# An antibody Fv against a fungal WWE domain

The target was a WWE domain-containing protein from the Mucorineae, represented by a sequence that may cover only one domain. Its binding site ran from the end of a helix, across loops bearing acidic residues, onto strands with aromatic and other hydrophobic side chains.

Target sequence: MAVEWVYASGSNWVRFDVESQHIIEELWLRDAATWFNSQSFRGPVYVDTSEMVVMYGSTAYTIARRSL

Starting Fv: VH: QVQLVQSGAEVKKPGASVKVSCKASGYTFTNGSAHWVRQAPGQGLEWMGRIHLYDGDAKYAPRLQDRVTMTRDTSTSTVYMELSSLRSEDTAVYYCARGNRGRSGFLQYWGQGTTVTVSS VL: DVVMTQSPLSLPVTLGQPASISCKSSQSLYYNGGNPQLNWFQQRPGQSPRRLIYEVSNRASGVPDRFSGSGSGTDFTLKISRVEAEDVGVYYCMQRYESPYTFGQGTRLEIK

Co-folded model of the target and the binder:
Amino acid sequence: MAVEWVYASGSNWVRFDVESQHIIEELWLRDAATWFNSQSFRGPVYVDTSEMVVMYGSTAYTIARRSL
Amino acid sequence: QVQLVQSGAEVKKPGASVKVSCKASGYTFTNGSAHWVRQAPGQGLEWMGRIHLYDGDAKYAPRLQDRVTMTRDTSTSTVYMELSSLRSEDTAVYYCARGNRGRSGFLQYWGQGTTVTVSS
Amino acid sequence: DVVMTQSPLSLPVTLGQPASISCKSSQSLYYNGGNPQLNWFQQRPGQSPRRLIYEVSNRASGVPDRFSGSGSGTDFTLKISRVEAEDVGVYYCMQRYESPYTFGQGTRLEIK
């Protein structure tokens, strides 16, 4: 049941801060999307778990859910 | 310039299965999701499910989850929807739809639709 | 499942006049400070659906400014300020607050 949420930064996967991961997991359970302030990006992001993407400004990053 | 081209019309008997394809062109087949939506004759739209293109993870509408399977083939930029144990009420036009990246891109691109007729 | 209820289901309109379509959800679509995930689609006769509005009030690319969306919570409205012949078709609201995503029954707009 342990999972982590990551986003693609170049050729690397980077883990979201803990609070962002909680919000993203709630969205994933509902297959939903929302705006929220993310510590990992130091600002507002749009996360869409049905499309597996995080938007910061005009830039999109792939996100993934990984088992620990 | 993005096009989603679906396979041709199908006629099936009750109890059979159908597999509809949806090929993307004019767009790099990368991340995101493909969605399937159907429309029975004279009726509204019903969301069937979606598949994540990156890892193949799929989520289905509960009413259909026992009979529907979605897959993708990244080498051909094609997604598939298979519906088994067909009934007459499955007669519908089946659409694939995809988004462009970003908040404004959800379900932006739609295929032309595939008519599936289930008759005894 | 969230049930989306549209009214009217049939909407005859005179060319050049305004049209208004109501969509009500069975529960609030508001989530955690974000805009409600309420969409509007248009389906012209013989065509695939086309998204008009996302997040209640944002027009999708290429959608004329005579289309506008509004609403909050459970009550949403699509307005066409001046109906044109090309606007004939069926209009659907859709929620993606949670899976399964659900559409309203559709509103058939016709020129009388």

All structures and changes in binding were computed, and none was measured. Residues are numbered sequentially along each chain, without an antibody numbering scheme. Those marked heavy or light belong to the binder, and the rest to the target. Each candidate was compared with the parent sequence, the best design up to that point.

## The rim around the helix and loops

The first candidate carried heavy K59F, replacing a CDR-H2 lysine that lay against D31 and hydrogen-bonded to the backbone of W28 and L29. With this mutation, the binder was predicted to underperform the parent sequence. The phenylalanine only grazed D31, and its inability to donate hydrogen bonds probably made it a poor match for the helix end.

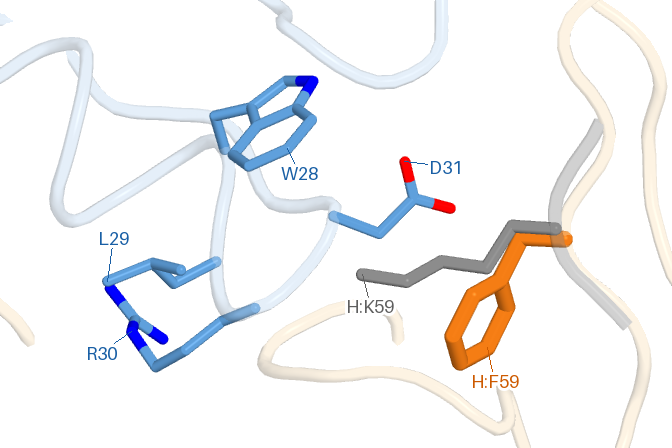
Heavy K59F beside target W28, L29 and D31, with the old side chain gray, the new one orange and target residues blue. Dashes in these pictures mark polar contacts in a single prediction; a bond that most other predictions lack is treated as absent in the text.

Light G34L and Y97F changed a glycine that brushed T34 and a tyrosine that rested on R30. In the model, the pair seemed inconsequential for binding. The leucine scarcely reached W35, while the phenylalanine kept both the packing and the backbone hydrogen bond to R30, neither of which appeared to need a hydroxyl.

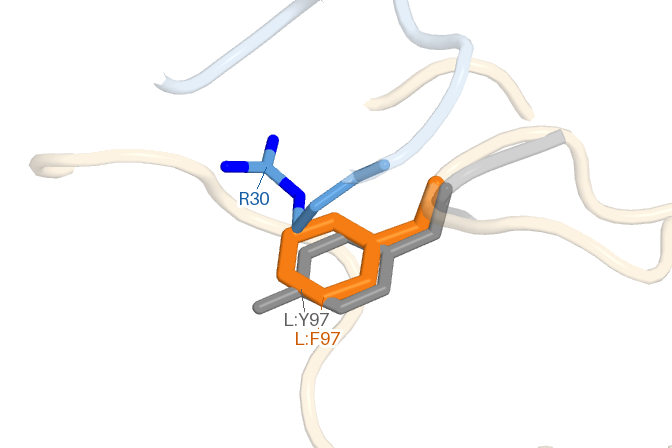
Light Y97F beside target R30.

Heavy S33A came with light Q37N. The serine had bonded to the S50 backbone and, through its own backbone, to E51; the glutamine had skimmed A33 and Y46. According to the structural model, binding was essentially unaffected. Alanine retained the backbone bond to E51, and asparagine gained a bond to Y46 as light R96 lost one, suggesting a roughly even exchange.

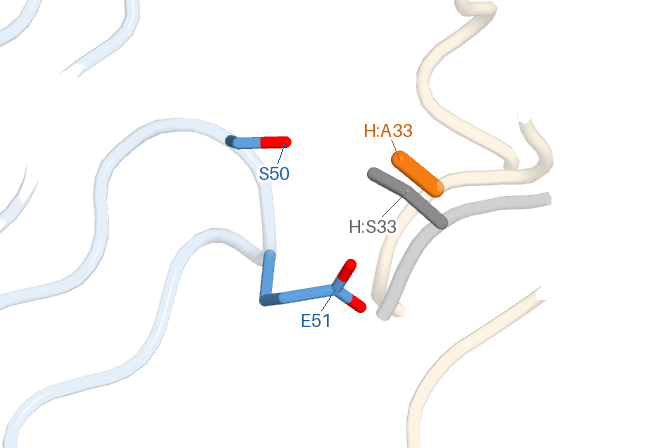
Heavy S33A beside target S50 and E51.

Light G34Y, on its own, replaced the CDR-L1 glycine near T34. The predicted result was a gain, and this candidate became the parent sequence. The tyrosine lay against W35 and F36 and hydrogen-bonded to N37, while light N32 gained a bond to the W35 backbone. A long aromatic side chain with a polar tip apparently engaged this strand in a way the earlier leucine had not.

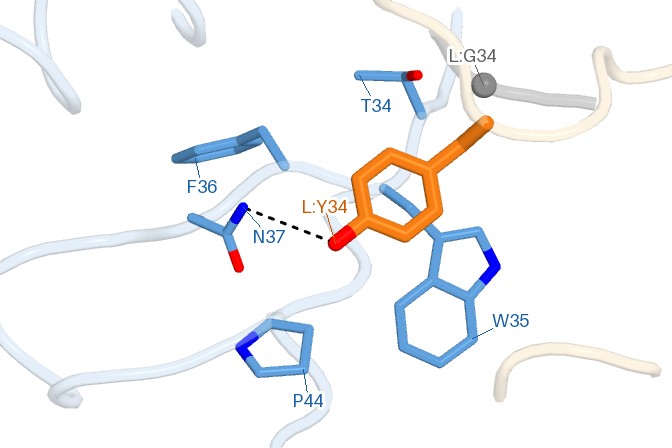
Light G34Y beside target T34, W35, F36 and N37.

Heavy K59Y and light Y101R altered two neighbors of D31: the lysine by now only rested on it, while the tyrosine also hydrogen-bonded to its side chain and backbone. With both included, the binder was expected to fall behind the parent sequence. The arginine formed a salt bridge with D31, but heavy Y59 found no stable contact, and light N32 and E55 lost their bonds to W35. The new ion pair seemingly could not offset those losses.

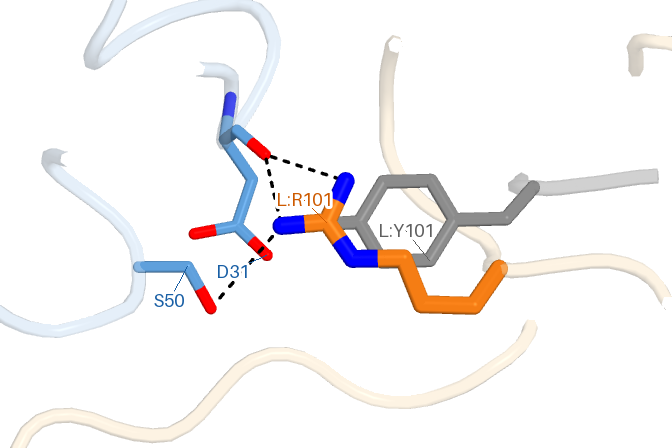
Light Y101R beside target D31 and S50.

## The heavy-chain loops and the acidic center

Heavy H52Y and G102H replaced a histidine bonded to the S50 backbone and a glycine at the fringe of Y46 and M55. Together they appeared favorable to modelled binding, and both were carried forward. The tyrosine settled on M52 and the new histidine on M55, which heavy R103 now touched as well. Rings pack well against flexible, polarizable methionines, a plausible source of the gain, although neither mutation was tested alone.

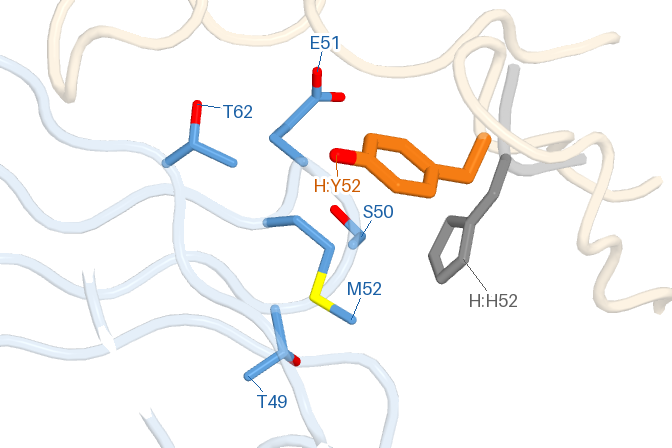
Heavy H52Y beside target S50, E51 and M52.

Heavy F106R replaced a CDR-H3 phenylalanine in marginal contact with D48, S50 and E51. The structural model indicated a large decrease in binding. The arginine did form a salt bridge with D48, but light R96, already paired with that aspartate, lost its bond to Y46. A second long cation in this space may have cost more in crowding and desolvation than the bridge returned.

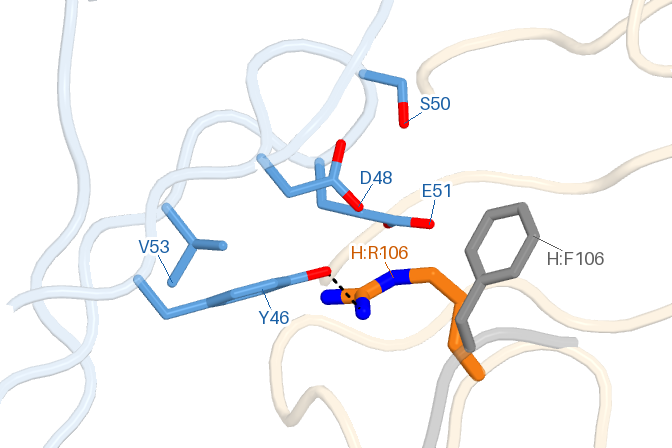
Heavy F106R beside target Y46, D48, S50 and E51.

Heavy R50Y and R101G removed two arginines. The first had formed a salt bridge with D31; the second had lain on V53 and bonded to T62 and the M52 backbone. The computed outcome was a loss. Tyrosine offered D31 a neutral hydrogen bond, and glycine left the surface around V53 almost untouched. Either the missing charge pair or the missing packing could have been responsible.

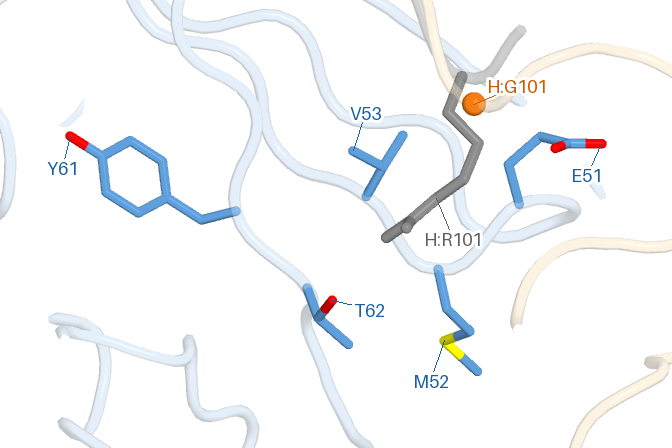
Heavy R101G beside target M52, V53 and T62.

Heavy G32H and R101I changed a glycine that grazed E51 and the same arginine over V53. A binder carrying both was predicted to fall far short of the parent sequence. Isoleucine kept contact with V53 but lacked the arginine's hydrogen bonds, and histidine still only grazed E51. Heavy S33 lost its bond to S50 and heavy H35 its bond to E51, so a disturbed CDR-H1 may have contributed.

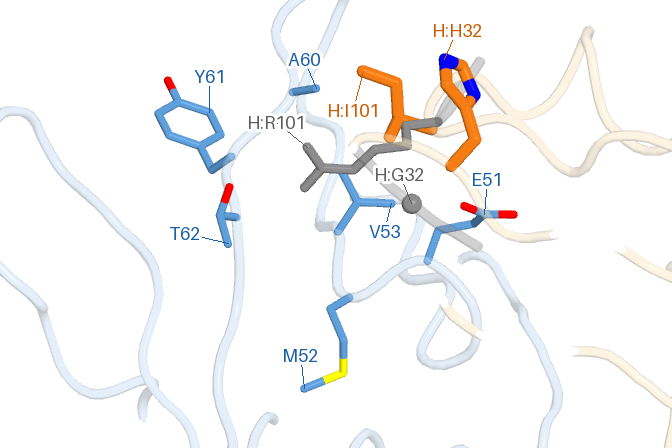
Heavy R101I and G32H beside target E51, M52, V53 and T62.

Heavy R50E and light Y101H replaced the arginine paired with D31 and the tyrosine hydrogen-bonded to it. The combination looked strongly unfavorable to predicted binding. The model could not place this Fv reliably, so its new contacts were unknown. Repulsion between the introduced glutamate and D31 was a reasonable suspicion.

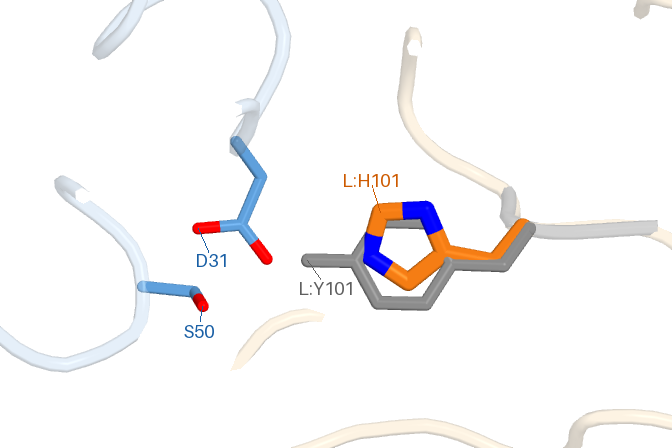
Light Y101H beside target D31 and S50, with the variant laid onto the earlier design's pose.

Heavy R50K and light N32V changed that arginine again, along with the asparagine bonded to the W35 backbone. According to the model, binding decreased sharply. Lysine preserved the salt bridge, but light Y101 lost a hydrogen bond to D31, and valine could not replace the bond to W35. Conserving charge apparently did not suffice when the surrounding polar contacts gave way.

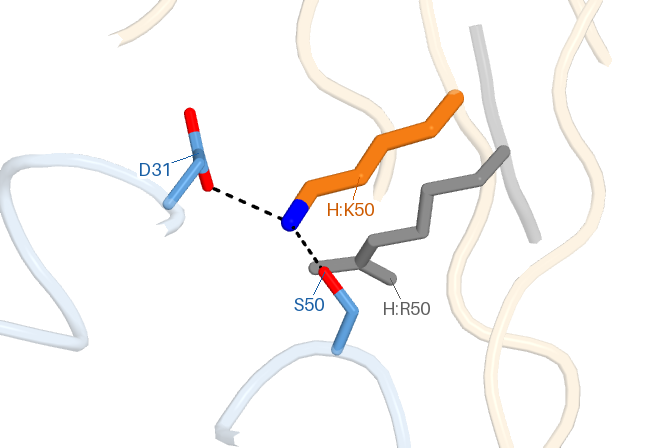
Heavy R50K beside target D31 and S50.

Heavy S33Y and R101I replaced the serine bonded to S50 and E51 and the arginine spanning M52, V53 and T62. The prediction was a large loss. No dependable arrangement of the complex emerged to explain it, though tyrosine may have been too bulky for a position so close to the target's backbone.

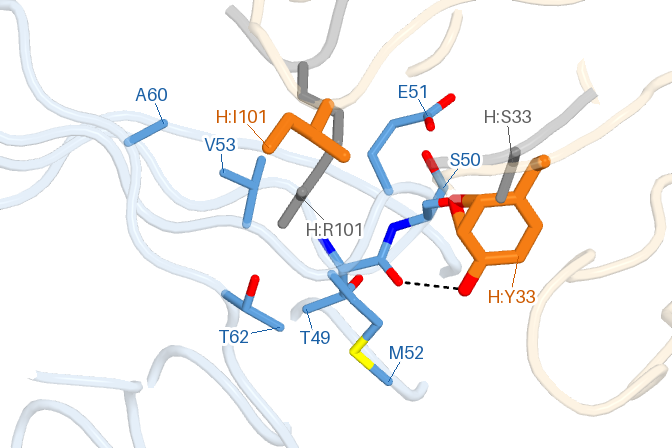
Heavy R101I and S33Y with target S50, E51, V53 and T62.

## The strand surface and its polar border

Heavy R101F and R103Y exchanged both of these CDR-H3 arginines for aromatics, the first over V53 and the second against W35, Y46 and M55. With the pair included, the binder was predicted to outbind the parent sequence, and it became the new parent. Phenylalanine covered V53, A60 and T62, while tyrosine kept its predecessor's partners. This largely hydrophobic surface probably suited rings better than charged groups, though the share of each mutation was unresolved.

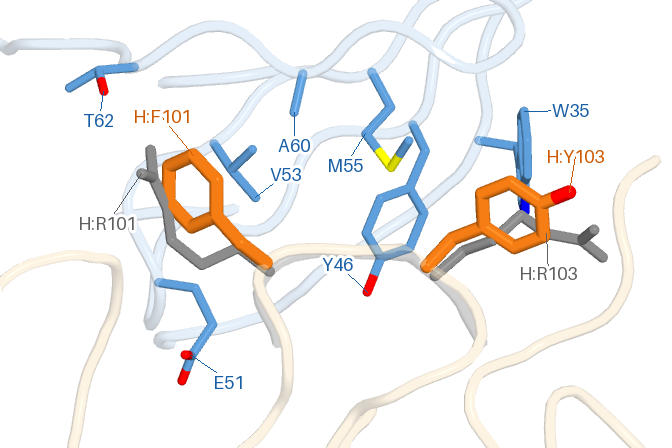
Heavy R101F and R103Y beside target W35, Y46, V53, M55, A60 and T62.

Heavy F106N revisited the phenylalanine at the edge of D48, S50 and E51. It seemed to make little difference to computed binding and was not retained. The asparagine hydrogen-bonded to D48, perhaps merely replacing a bond to water. Its tolerance suggested that arginine's trouble here had been charge or length, more than removal of the ring.

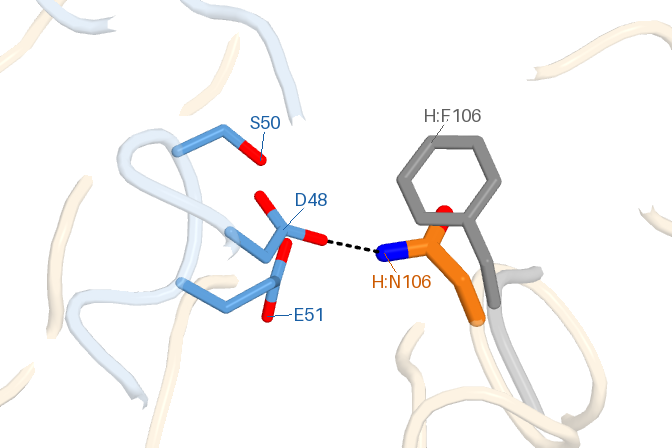
Heavy F106N beside target D48, S50 and E51.

Heavy S33F and F101L replaced the serine at S50 and E51 and the new ring on V53, A60 and T62. In the structural model, they decreased binding. Heavy F33 reached W28, T49 and S50, the leucine moved to E51, and heavy H102 and Y103 left M55 and W35, respectively. The Fv appeared to have shifted, possibly to accommodate the bulk in CDR-H1, at the expense of strand packing.

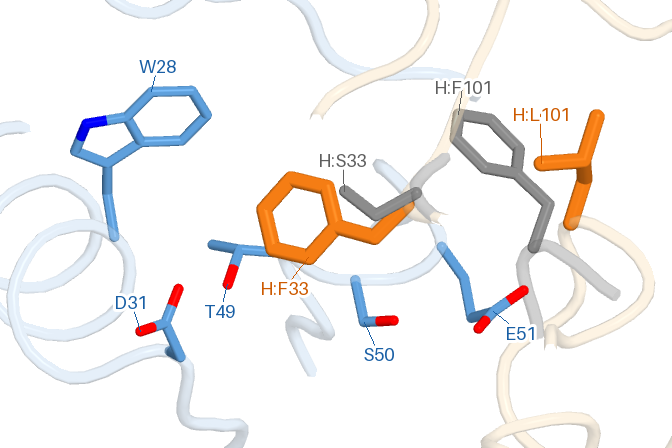
Heavy F101L and S33F beside target W28, T49, S50 and E51, with the old binder laid onto the new pose.

Heavy S33N and light N32I altered residues that bonded to the target backbone at S50 and W35, respectively. The predicted call was a large loss. The new asparagine merely rested on S50, and the isoleucine met I23 on the helix. Packing apparently did not substitute for directional bonds that may have held the two chains in register with the target.

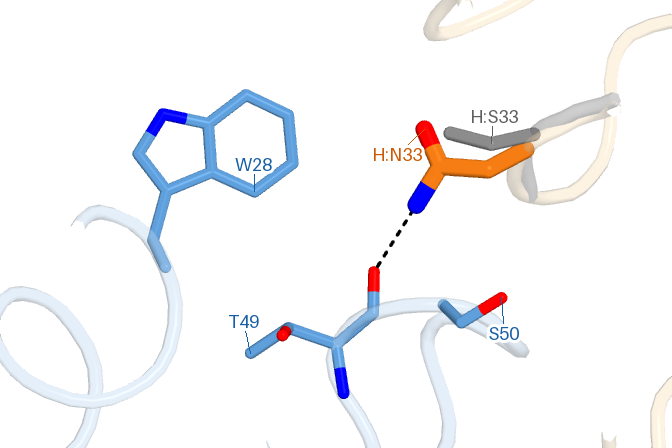
Heavy S33N beside target W28, T49 and S50, with the old binder laid onto the new pose.

Heavy R50Y and H102V replaced the salt-bridge partner of D31 and the histidine on M55. With these mutations, the binder was expected to underperform the parent sequence. Valine still touched M55, and tyrosine hydrogen-bonded to D31, but light Y101 lost a bond to that aspartate. As with the earlier tyrosine here, giving up the charge pair was a plausible cost, though it was not isolated.

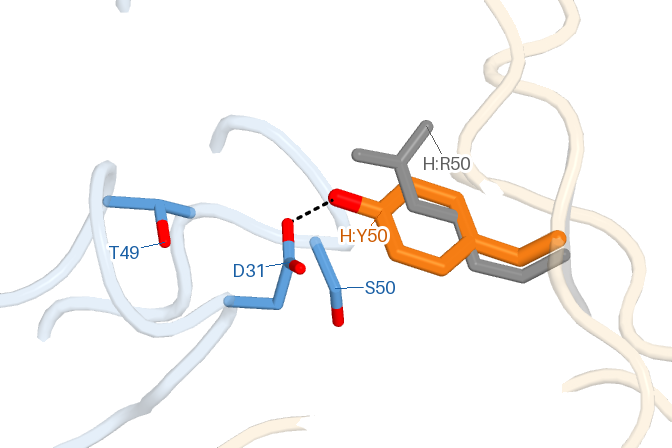
Heavy R50Y beside target D31, T49 and S50.

Heavy F101M and light R96N changed the ring covering V53, A60 and T62 and an arginine that paired with D48 and bonded to Y46 and S50. The pair appeared highly unfavorable to modelled binding. Methionine retained only V53, and asparagine made just a glancing contact with A32. Reduced hydrophobic coverage and the broken polar network probably both mattered.

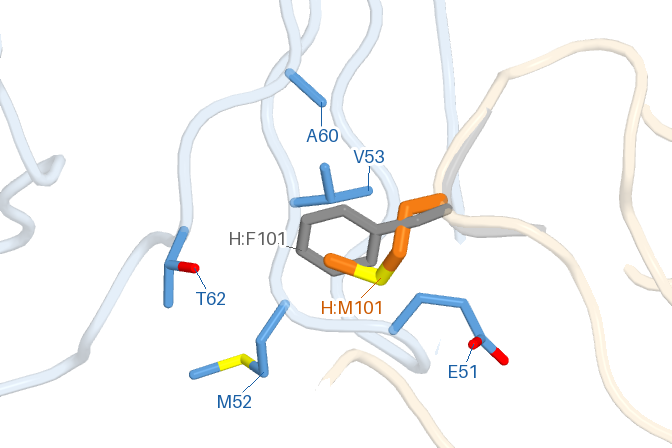
Heavy F101M beside target V53, A60 and T62.

## The assembled interface

The best design combined light G34Y with heavy H52Y, R101F, G102H and R103Y. It was predicted to bind far better than the starting Fv, and its interface was modelled with confidence.

Final Fv: VH: QVQLVQSGAEVKKPGASVKVSCKASGYTFTNGSAHWVRQAPGQGLEWMGRIYLYDGDAKYAPRLQDRVTMTRDTSTSTVYMELSSLRSEDTAVYYCARGNFHYSGFLQYWGQGTTVTVSS VL: DVVMTQSPLSLPVTLGQPASISCKSSQSLYYNGYNPQLNWFQQRPGQSPRRLIYEVSNRASGVPDRFSGSGSGTDFTLKISRVEAEDVGVYYCMQRYESPYTFGQGTRLEIK

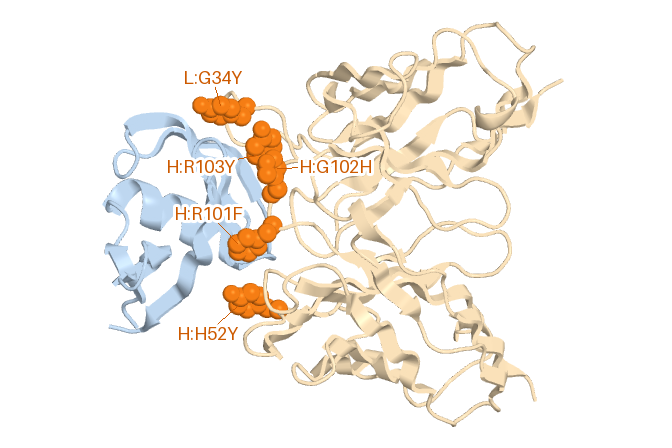
The final complex, with the target pale blue, the binder pale orange and side chains that differ from the start as orange spheres.

The predictions favored rings over the target's hydrophobic strands: light Y34 on W35 and F36, heavy Y52 on M52, heavy F101 across V53, A60 and T62, heavy H102 on M55, and heavy Y103 on W35, Y46 and M55. Only light Y34 was shown to help by itself. Candidates with glycine or an aliphatic or methionine side chain at heavy 101 all fared worse, although each carried a second mutation.

They also favored keeping the polar core: arginines at heavy 50 and light 96 for D31 and D48, tyrosine at light 101 for D31, asparagine at light 32 for the W35 backbone, and a small residue at heavy 33 beside S50 and E51. These preferences likewise rested on paired mutations. The changes to avoid, by these predictions, were added bulk at heavy 33, an aromatic at heavy 59, arginine at heavy 106 and an acid facing D31. A new salt bridge did not guarantee a predicted gain; the gains came where aromatic packing was added around an intact polar core.